A tryptophan sits on a loop of this HNH endonuclease from Aurantimonadaceae, and the starting antibody Fv gathers aromatic side chains around it. The variants below edit that Fv, and each is compared with the reference, the best design up to that point. All structures and binding effects here come from computation, not measurement.

Target: MARKNRDESWLADEEAERAPPEPCWLCGRPLGKTVDRFHPIPKSRGGKDTVPVHPICRETIDANFTASELVRHAESGTPLTDNETVARFVKWVSGKPADFHSATKTGR

Starting Fv: VH: EVQLVQSGAEVKKPGSSVKVSCKASGGSFKFYGMSWVRQAPGQGLEWMGGIIILNGKTNYAQKFQGRVTITADESTSTAYMELSSLRSEDTAVYYCARSWSYYTNYEFTSWGQGTLVTVSS VL: NFMLTQPHSVSESPGKTVTISCTRSSGSIDNEFLYWYQQRPGSAPTTVIYRGSIRPSGVPDRFSGSIDSSSNSASLTISGLKTEDEADYYCQSYDSSTKTVVFGGGTKLTVL

The predicted pose of the binder on its target:
């Protein structure tokens, strides 16, 4: 498995030289190998569209917003970082590697 | 990846208006921002204004206030820039540039190919 | 309410290193993020550095960005210069007091 992934690294290098990647929709850091899809308007409220986020960013959103709050933010066009906990989280991760969550979640 | 494809080159008379389109592919258009940046021949990049697509809020550079209108059509994933009362100094290549989130229109991660607008008598 | 000042041109030989400066005229360079764009002749700009030092995927690691608070400036550094690096380079920031985008005047890089 790991050796097959190394064989694919040269394709990623060619792809990486062609266009900049879309960053994480919450924190603005580059996306890593593991990317979650987030519904800014929840599926339970009719949301069909997704945006890419880091897994740790997805978990932070899930922990800090109800479905009604997410709908309100999306419909009013206001940032999720109006929530102070989320704002502090985004500041805290600003220097972390793209796949930070995957490296640090073990052992909980 | 997101690609931004702009409408073709235009030749306009002074006093007329131009409306340039920018179609985004590959994404949830309404959750991002879009800006318009122009470049006159031999000159640098000049920001004209931007839109937060989800709520339609716009900000314009003072120089263009009153002459520029930026809009977006969510159903076609297309942003528009309309510049009125054209003058010869409006001859430039007009670029759209996409921001990574809906609450910002100044952190550009993708650029359109550009649209040459020529204003001549 | 500030300007970003870049040298008009810089030149350097293939294989060498060049640094392009971007100096903020008023207020701290640290107040807002800095962005760098490359524009080859006849082409649209492409983003090579965002948020001061982050490279988008596809940008070679020989491109790097840094901030120097003491000189109130940002720098784009290109090592191992190649002829395809010959382009115009623009820095950009945001003026939160006027809610406007500010570009530097641009720097023409010539690779001799």

The prefixes H: and L: mark the antibody's heavy and light chains, while target residues, such as that tryptophan, Trp25, carry none. Numbering runs sequentially along each chain.

## Variant 1: Arginine and phenylalanine

After H:Lys30→Arg + H:Tyr102→Phe, the predicted affinity is about the same. The arginine, like the lysine, only grazes the target. In CDR-H3, phenylalanine still lies against Trp25, Gly77 and Thr78 but lacks tyrosine's hydrogen bond to the Thr78 backbone, which suggests that bond is worth little here.

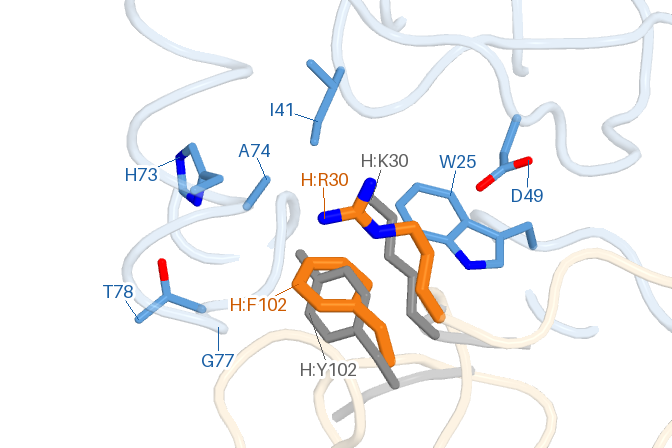
H:Lys30→Arg + H:Tyr102→Phe, with old side chains in gray, new ones in orange, and target residues including Trp25, Asp49 and Thr78 in blue. In every panel, a dashed line is a polar contact in that particular model; the text follows the consensus of the predictions, so the two can differ.

## Variant 2: Two shorter side chains

In the model, H:Ser28→Gly + L:Arg51→Ser appears to be neutral. Glycine in CDR-H1 gives up serine's packing against Asp49 and its hydrogen bond to the Thr50 backbone, while the CDR-L2 edit removes a faint contact with Cys27. None of these seems essential in this pose.

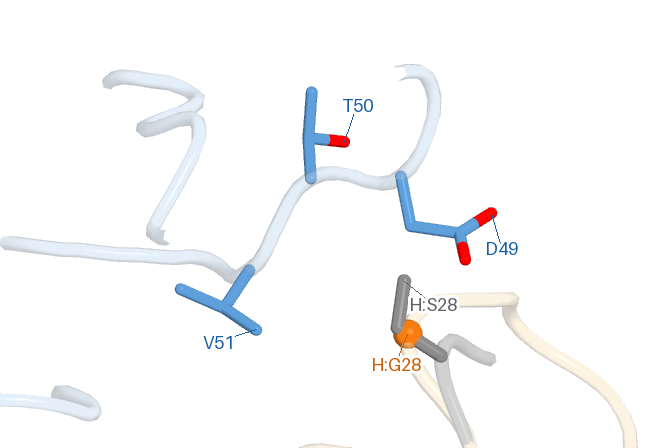
H:Ser28→Gly beside target Asp49, Thr50 and Val51.

## Variant 3: Arginine alone

The H:Lys30→Arg variant keeps its predicted affinity. Lysine brushes Asp49, and arginine brushes both Asp49 and Ile41. One long, positive side chain probably serves as well as another at so loose a contact.

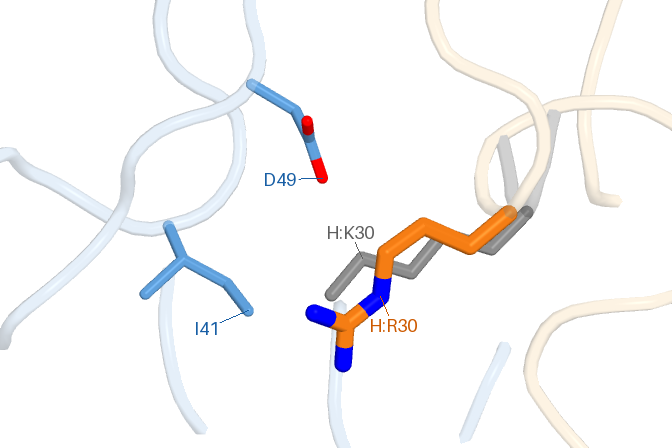
H:Lys30→Arg near target Ile41 and Asp49.

## Variant 4: A change in charge

Relative to the reference, still the starting Fv, H:Asn55→Asp + H:Arg98→Gln is predicted to disfavor complex formation. Glutamine cannot keep arginine's salt bridge with Glu22, and aspartate brings a negative charge close to Ser76, which it hardly touches. Either edit could account for the loss.

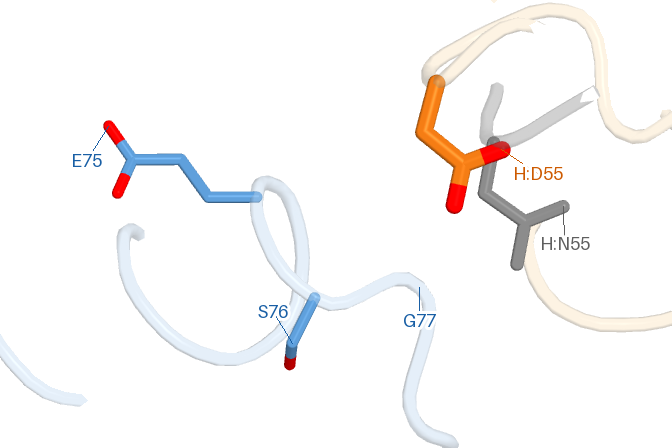
H:Asn55→Asp beside target Glu75, Ser76 and Gly77.

## Variant 5: Neighbors in CDR-H3

After H:Ser101→Val + H:Tyr102→Phe, the computed affinity is much higher, and this becomes the reference. The pose shifts. Valine packs against Trp25, which serine only skimmed. H:Phe102 forms a backbone-to-backbone hydrogen bond with Trp25 and settles among Trp25, Leu26, Pro79, Leu80 and Thr81, a largely nonpolar setting that should suit a ring with no hydroxyl.

Elsewhere, H:Asn55 gains hydrogen bonds to the Glu75 and Ser76 backbone, and H:Trp100 leaves Trp25, Leu26 and Gly28 while picking up Glu22. Phenylalanine brought no gain in variant 1, so the benefit may come from valine or from the pairing.

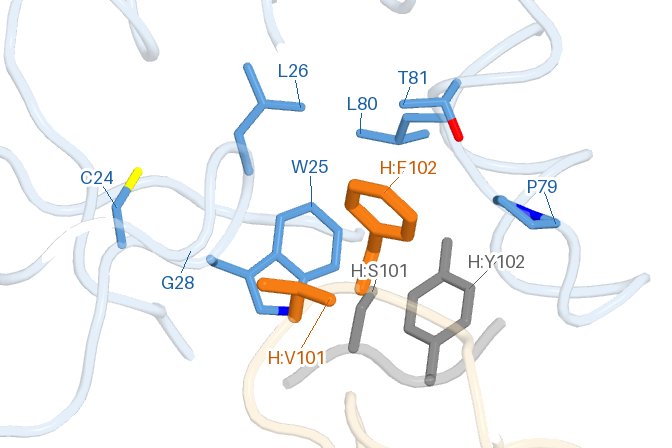
H:Ser101→Val + H:Tyr102→Phe among target Trp25, Leu26, Pro79 and Leu80, with the old binder laid onto the new pose.

## Variant 6: Moving a branch

By the calculation, H:Leu54→Ile appears to boost binding, and the edit is carried forward. Both side chains rest on Ala74, but nearby H:Ile52 now meets Gly77. Branching closer to the backbone may seat CDR-H2 more snugly on this stretch of the target.

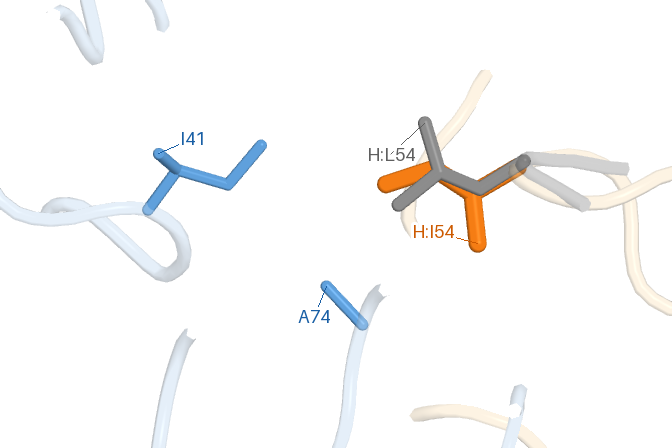
H:Leu54→Ile with target Ile41 and Ala74.

## Variant 7: Serine at H:101

The H:Val101→Ser variant loses predicted affinity. Serine scarcely reaches Trp25, and H:Phe102 loses its backbone hydrogen bond there. A salt bridge from H:Arg98 to Glu22, absent in the reference, returns without making up the difference. This reversal isolates valine as a contributor, perhaps because its compact, nonpolar side chain steadies the loop against Trp25.

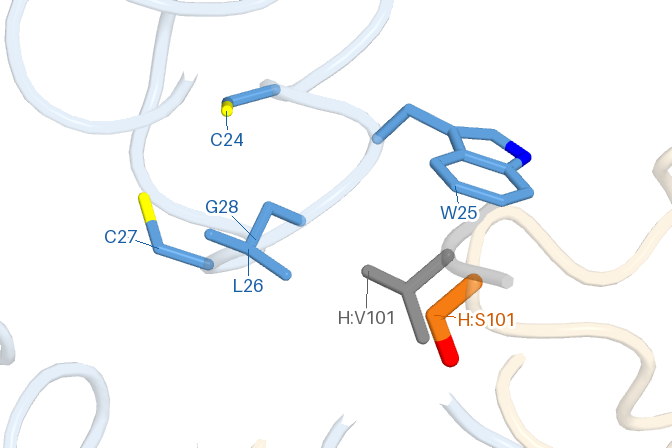
H:Val101→Ser beside the target loop from Cys24 to Gly28.

## Variant 8: Tyrosine at H:100

Relative to the reference, H:Trp100→Tyr seems to strongly disfavor the modelled complex. Tryptophan lay against Glu22 and Pro23. Tyrosine hydrogen-bonds to the Pro23 backbone and presses on Pro23 and Trp25. The pose shifts, H:Val101 comes off Trp25, and the H:Phe102 backbone bond breaks, so the new contacts appear to displace more valuable ones.

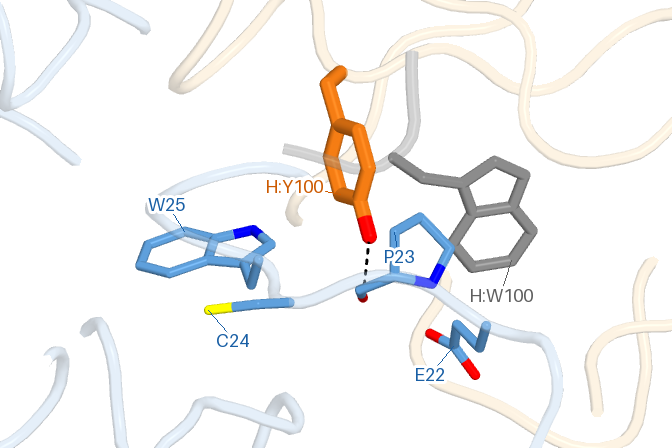
H:Trp100→Tyr with target Glu22, Pro23, Cys24 and Trp25.

## Variant 9: Leucine at H:103

After H:Tyr103→Leu, the expected affinity is much lower. In the reference, tyrosine spans Trp25, His73, Ala74, Gly77 and Thr78, bridging two segments of the target. Leucine makes no lasting contact, the pose moves, and H:Phe102 loses both Leu26 and its backbone bond. The bridge probably needs the reach and flat face of a ring.

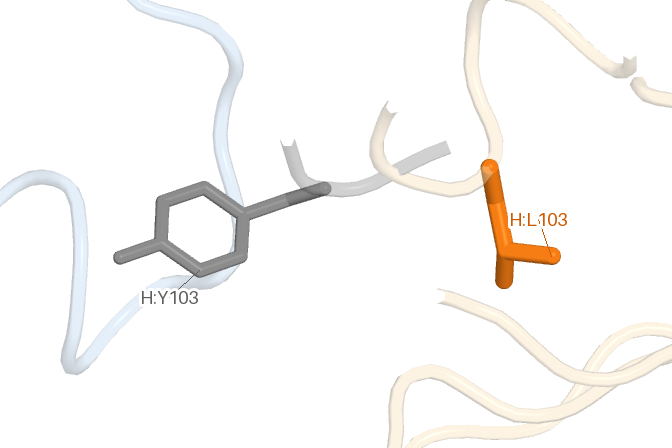
H:Tyr103→Leu, with the old binder laid onto the new pose.

## Variant 10: An amide and an acid

In the model, H:Val101→Asn + H:Asn105→Asp appears to compromise binding severely. Asparagine still packs against Trp25 and even hydrogen-bonds to its backbone, but the pose shifts and CDR-H2 loses contacts with Glu75 and Gly77. Position H:105 has no stable contact before or after. Burying a polar amide could be costly, though an indirect effect of the added charge cannot be excluded.

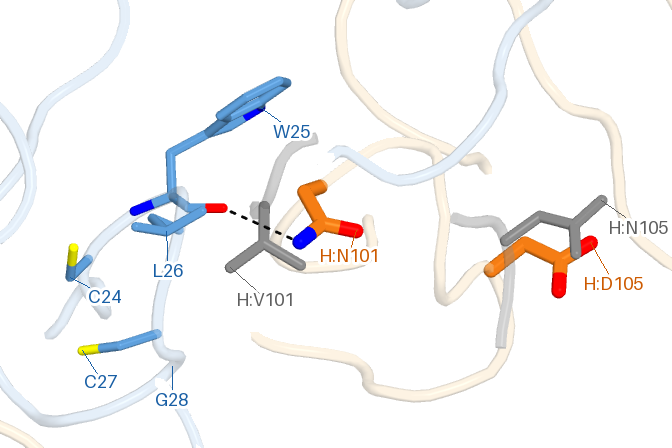
H:Val101→Asn + H:Asn105→Asp with the target loop from Cys24 to Gly28.

## Variant 11: Tryptophan at H:102

The H:Phe102→Trp variant loses a great deal of predicted affinity. The larger ring still touches Trp25 but trades Leu26, Pro79, Leu80 and Thr81 for Pro40, His73, Ala74, Gly77 and Thr78. A hydrogen bond to the Thr78 backbone replaces the one to Trp25. Tryptophan may be too bulky for phenylalanine's niche, ending up on the surface that H:Tyr103 uses in the reference.

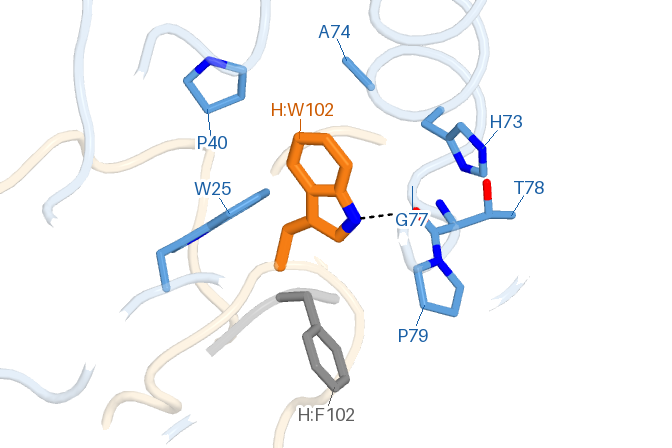
H:Phe102→Trp near target Trp25, Pro40, His73 and Thr78, with the old binder laid onto the new pose.

## Variant 12: Valine and methionine

Compared with the reference, H:Tyr32→Val + H:Val101→Met is predicted to strongly disfavor complex formation. Both old residues leaned on Trp25, and the tyrosine also hydrogen-bonded to Glu22. Neither replacement holds a contact, and the H:Phe102 backbone bond goes too. Valine may be too short at H:32 and methionine too long at H:101, but their effects cannot be separated.

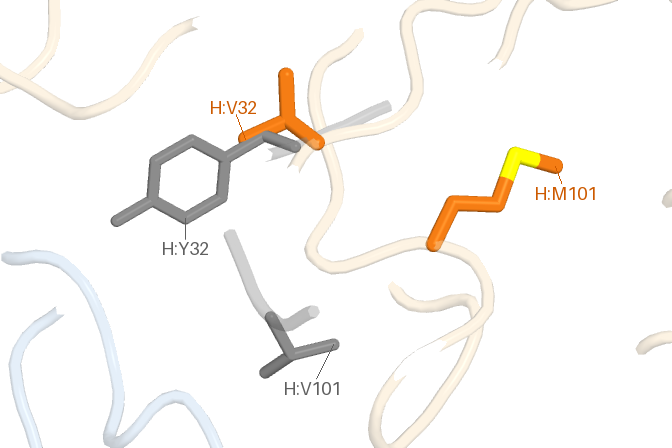
H:Tyr32→Val + H:Val101→Met, with the old binder laid onto the new pose.

## Variant 13: Glycine at H:100

After H:Trp100→Gly, the predicted affinity is higher, making this the new reference. Tryptophan's packing against Glu22 and Pro23 disappears, and glycine only skims Pro23, Cys24 and Trp25. H:Tyr32 gains a contact with Val51, while L:Arg51 loses one with Val90. These contacts do not readily explain the gain. Possibly glycine lets the loop relax without crowding Trp25, as tyrosine may have done.

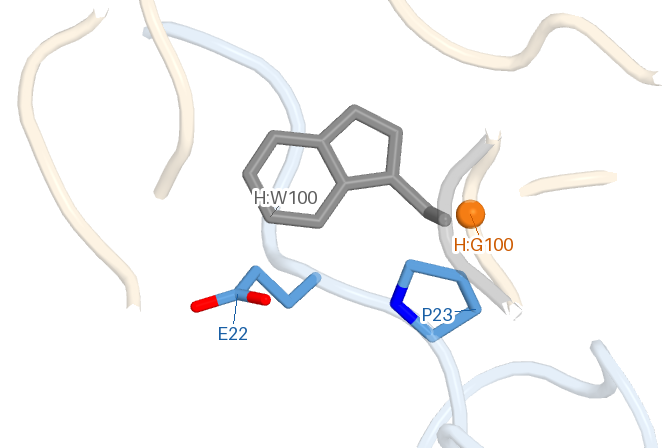
H:Trp100→Gly beside target Glu22 and Pro23.

## Variant 14: Serine in CDR-H2

By the calculation, H:Asn55→Ser appears to be neutral, so asparagine stays. Its hydrogen bonds to the Glu75 and Ser76 backbone give way to glancing contacts from Ala74 to Gly77. Those bonds may add little over what water would provide.

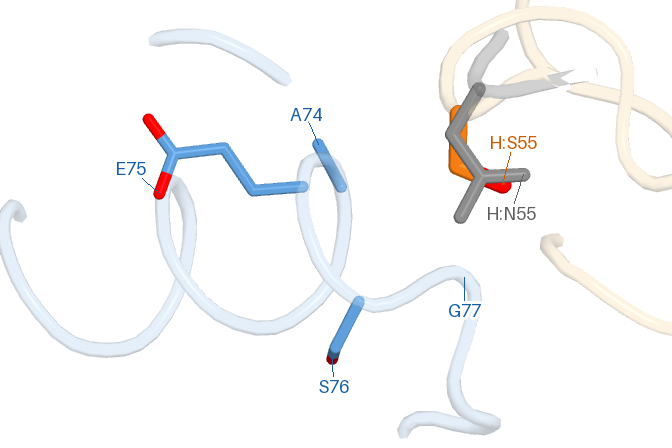
H:Asn55→Ser alongside target Ala74, Glu75, Ser76 and Gly77.

## The resulting design

The best design is variant 13, which carries H:Leu54→Ile + H:Trp100→Gly + H:Ser101→Val + H:Tyr102→Phe. It is predicted to bind far better than the starting Fv, and its interface is modelled with confidence.

Final Fv: VH: EVQLVQSGAEVKKPGSSVKVSCKASGGSFKFYGMSWVRQAPGQGLEWMGGIIIINGKTNYAQKFQGRVTITADESTSTAYMELSSLRSEDTAVYYCARSGVFYTNYEFTSWGQGTLVTVSS VL: NFMLTQPHSVSESPGKTVTISCTRSSGSIDNEFLYWYQQRPGSAPTTVIYRGSIRPSGVPDRFSGSIDSSSNSASLTISGLKTEDEADYYCQSYDSSTKTVVFGGGTKLTVL

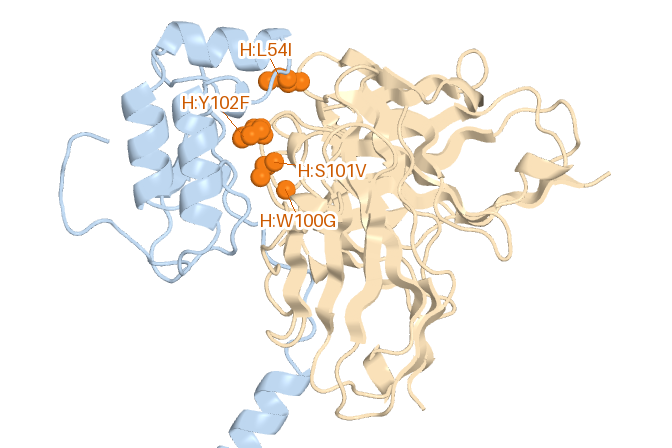
The whole final complex, with the target in pale blue, the binder in pale orange, and side chains that differ from the start as orange spheres.

## What this target wants

The predictions favor a CDR-H3 fitted around Trp25. That means a compact, nonpolar valine at H:101, a phenylalanine at H:102 that reaches Leu26 and Leu80 while its backbone bonds to Trp25, and a tyrosine at H:103 bridging to the segment from His73 to Thr78. Glycine does better at H:100 than either aromatic residue tried, and isoleucine does better than leucine against Ala74 at H:54.

H:Phe31 and H:Tyr32 complete the aromatic surround of Trp25, and L:Arg51 bonds to the Leu26 and Cys27 backbone, though no variant isolates their contributions. Positions H:28, H:30 and H:55 look more forgiving, accepting glycine, arginine and serine respectively.

The predictions argue against serine at H:101, tyrosine at H:100, tryptophan at H:102 and leucine at H:103. Each costs the backbone hydrogen bond between H:102 and Trp25, and new hydrogen bonds or salt bridges elsewhere do not appear to repay a disturbed fit at that tryptophan.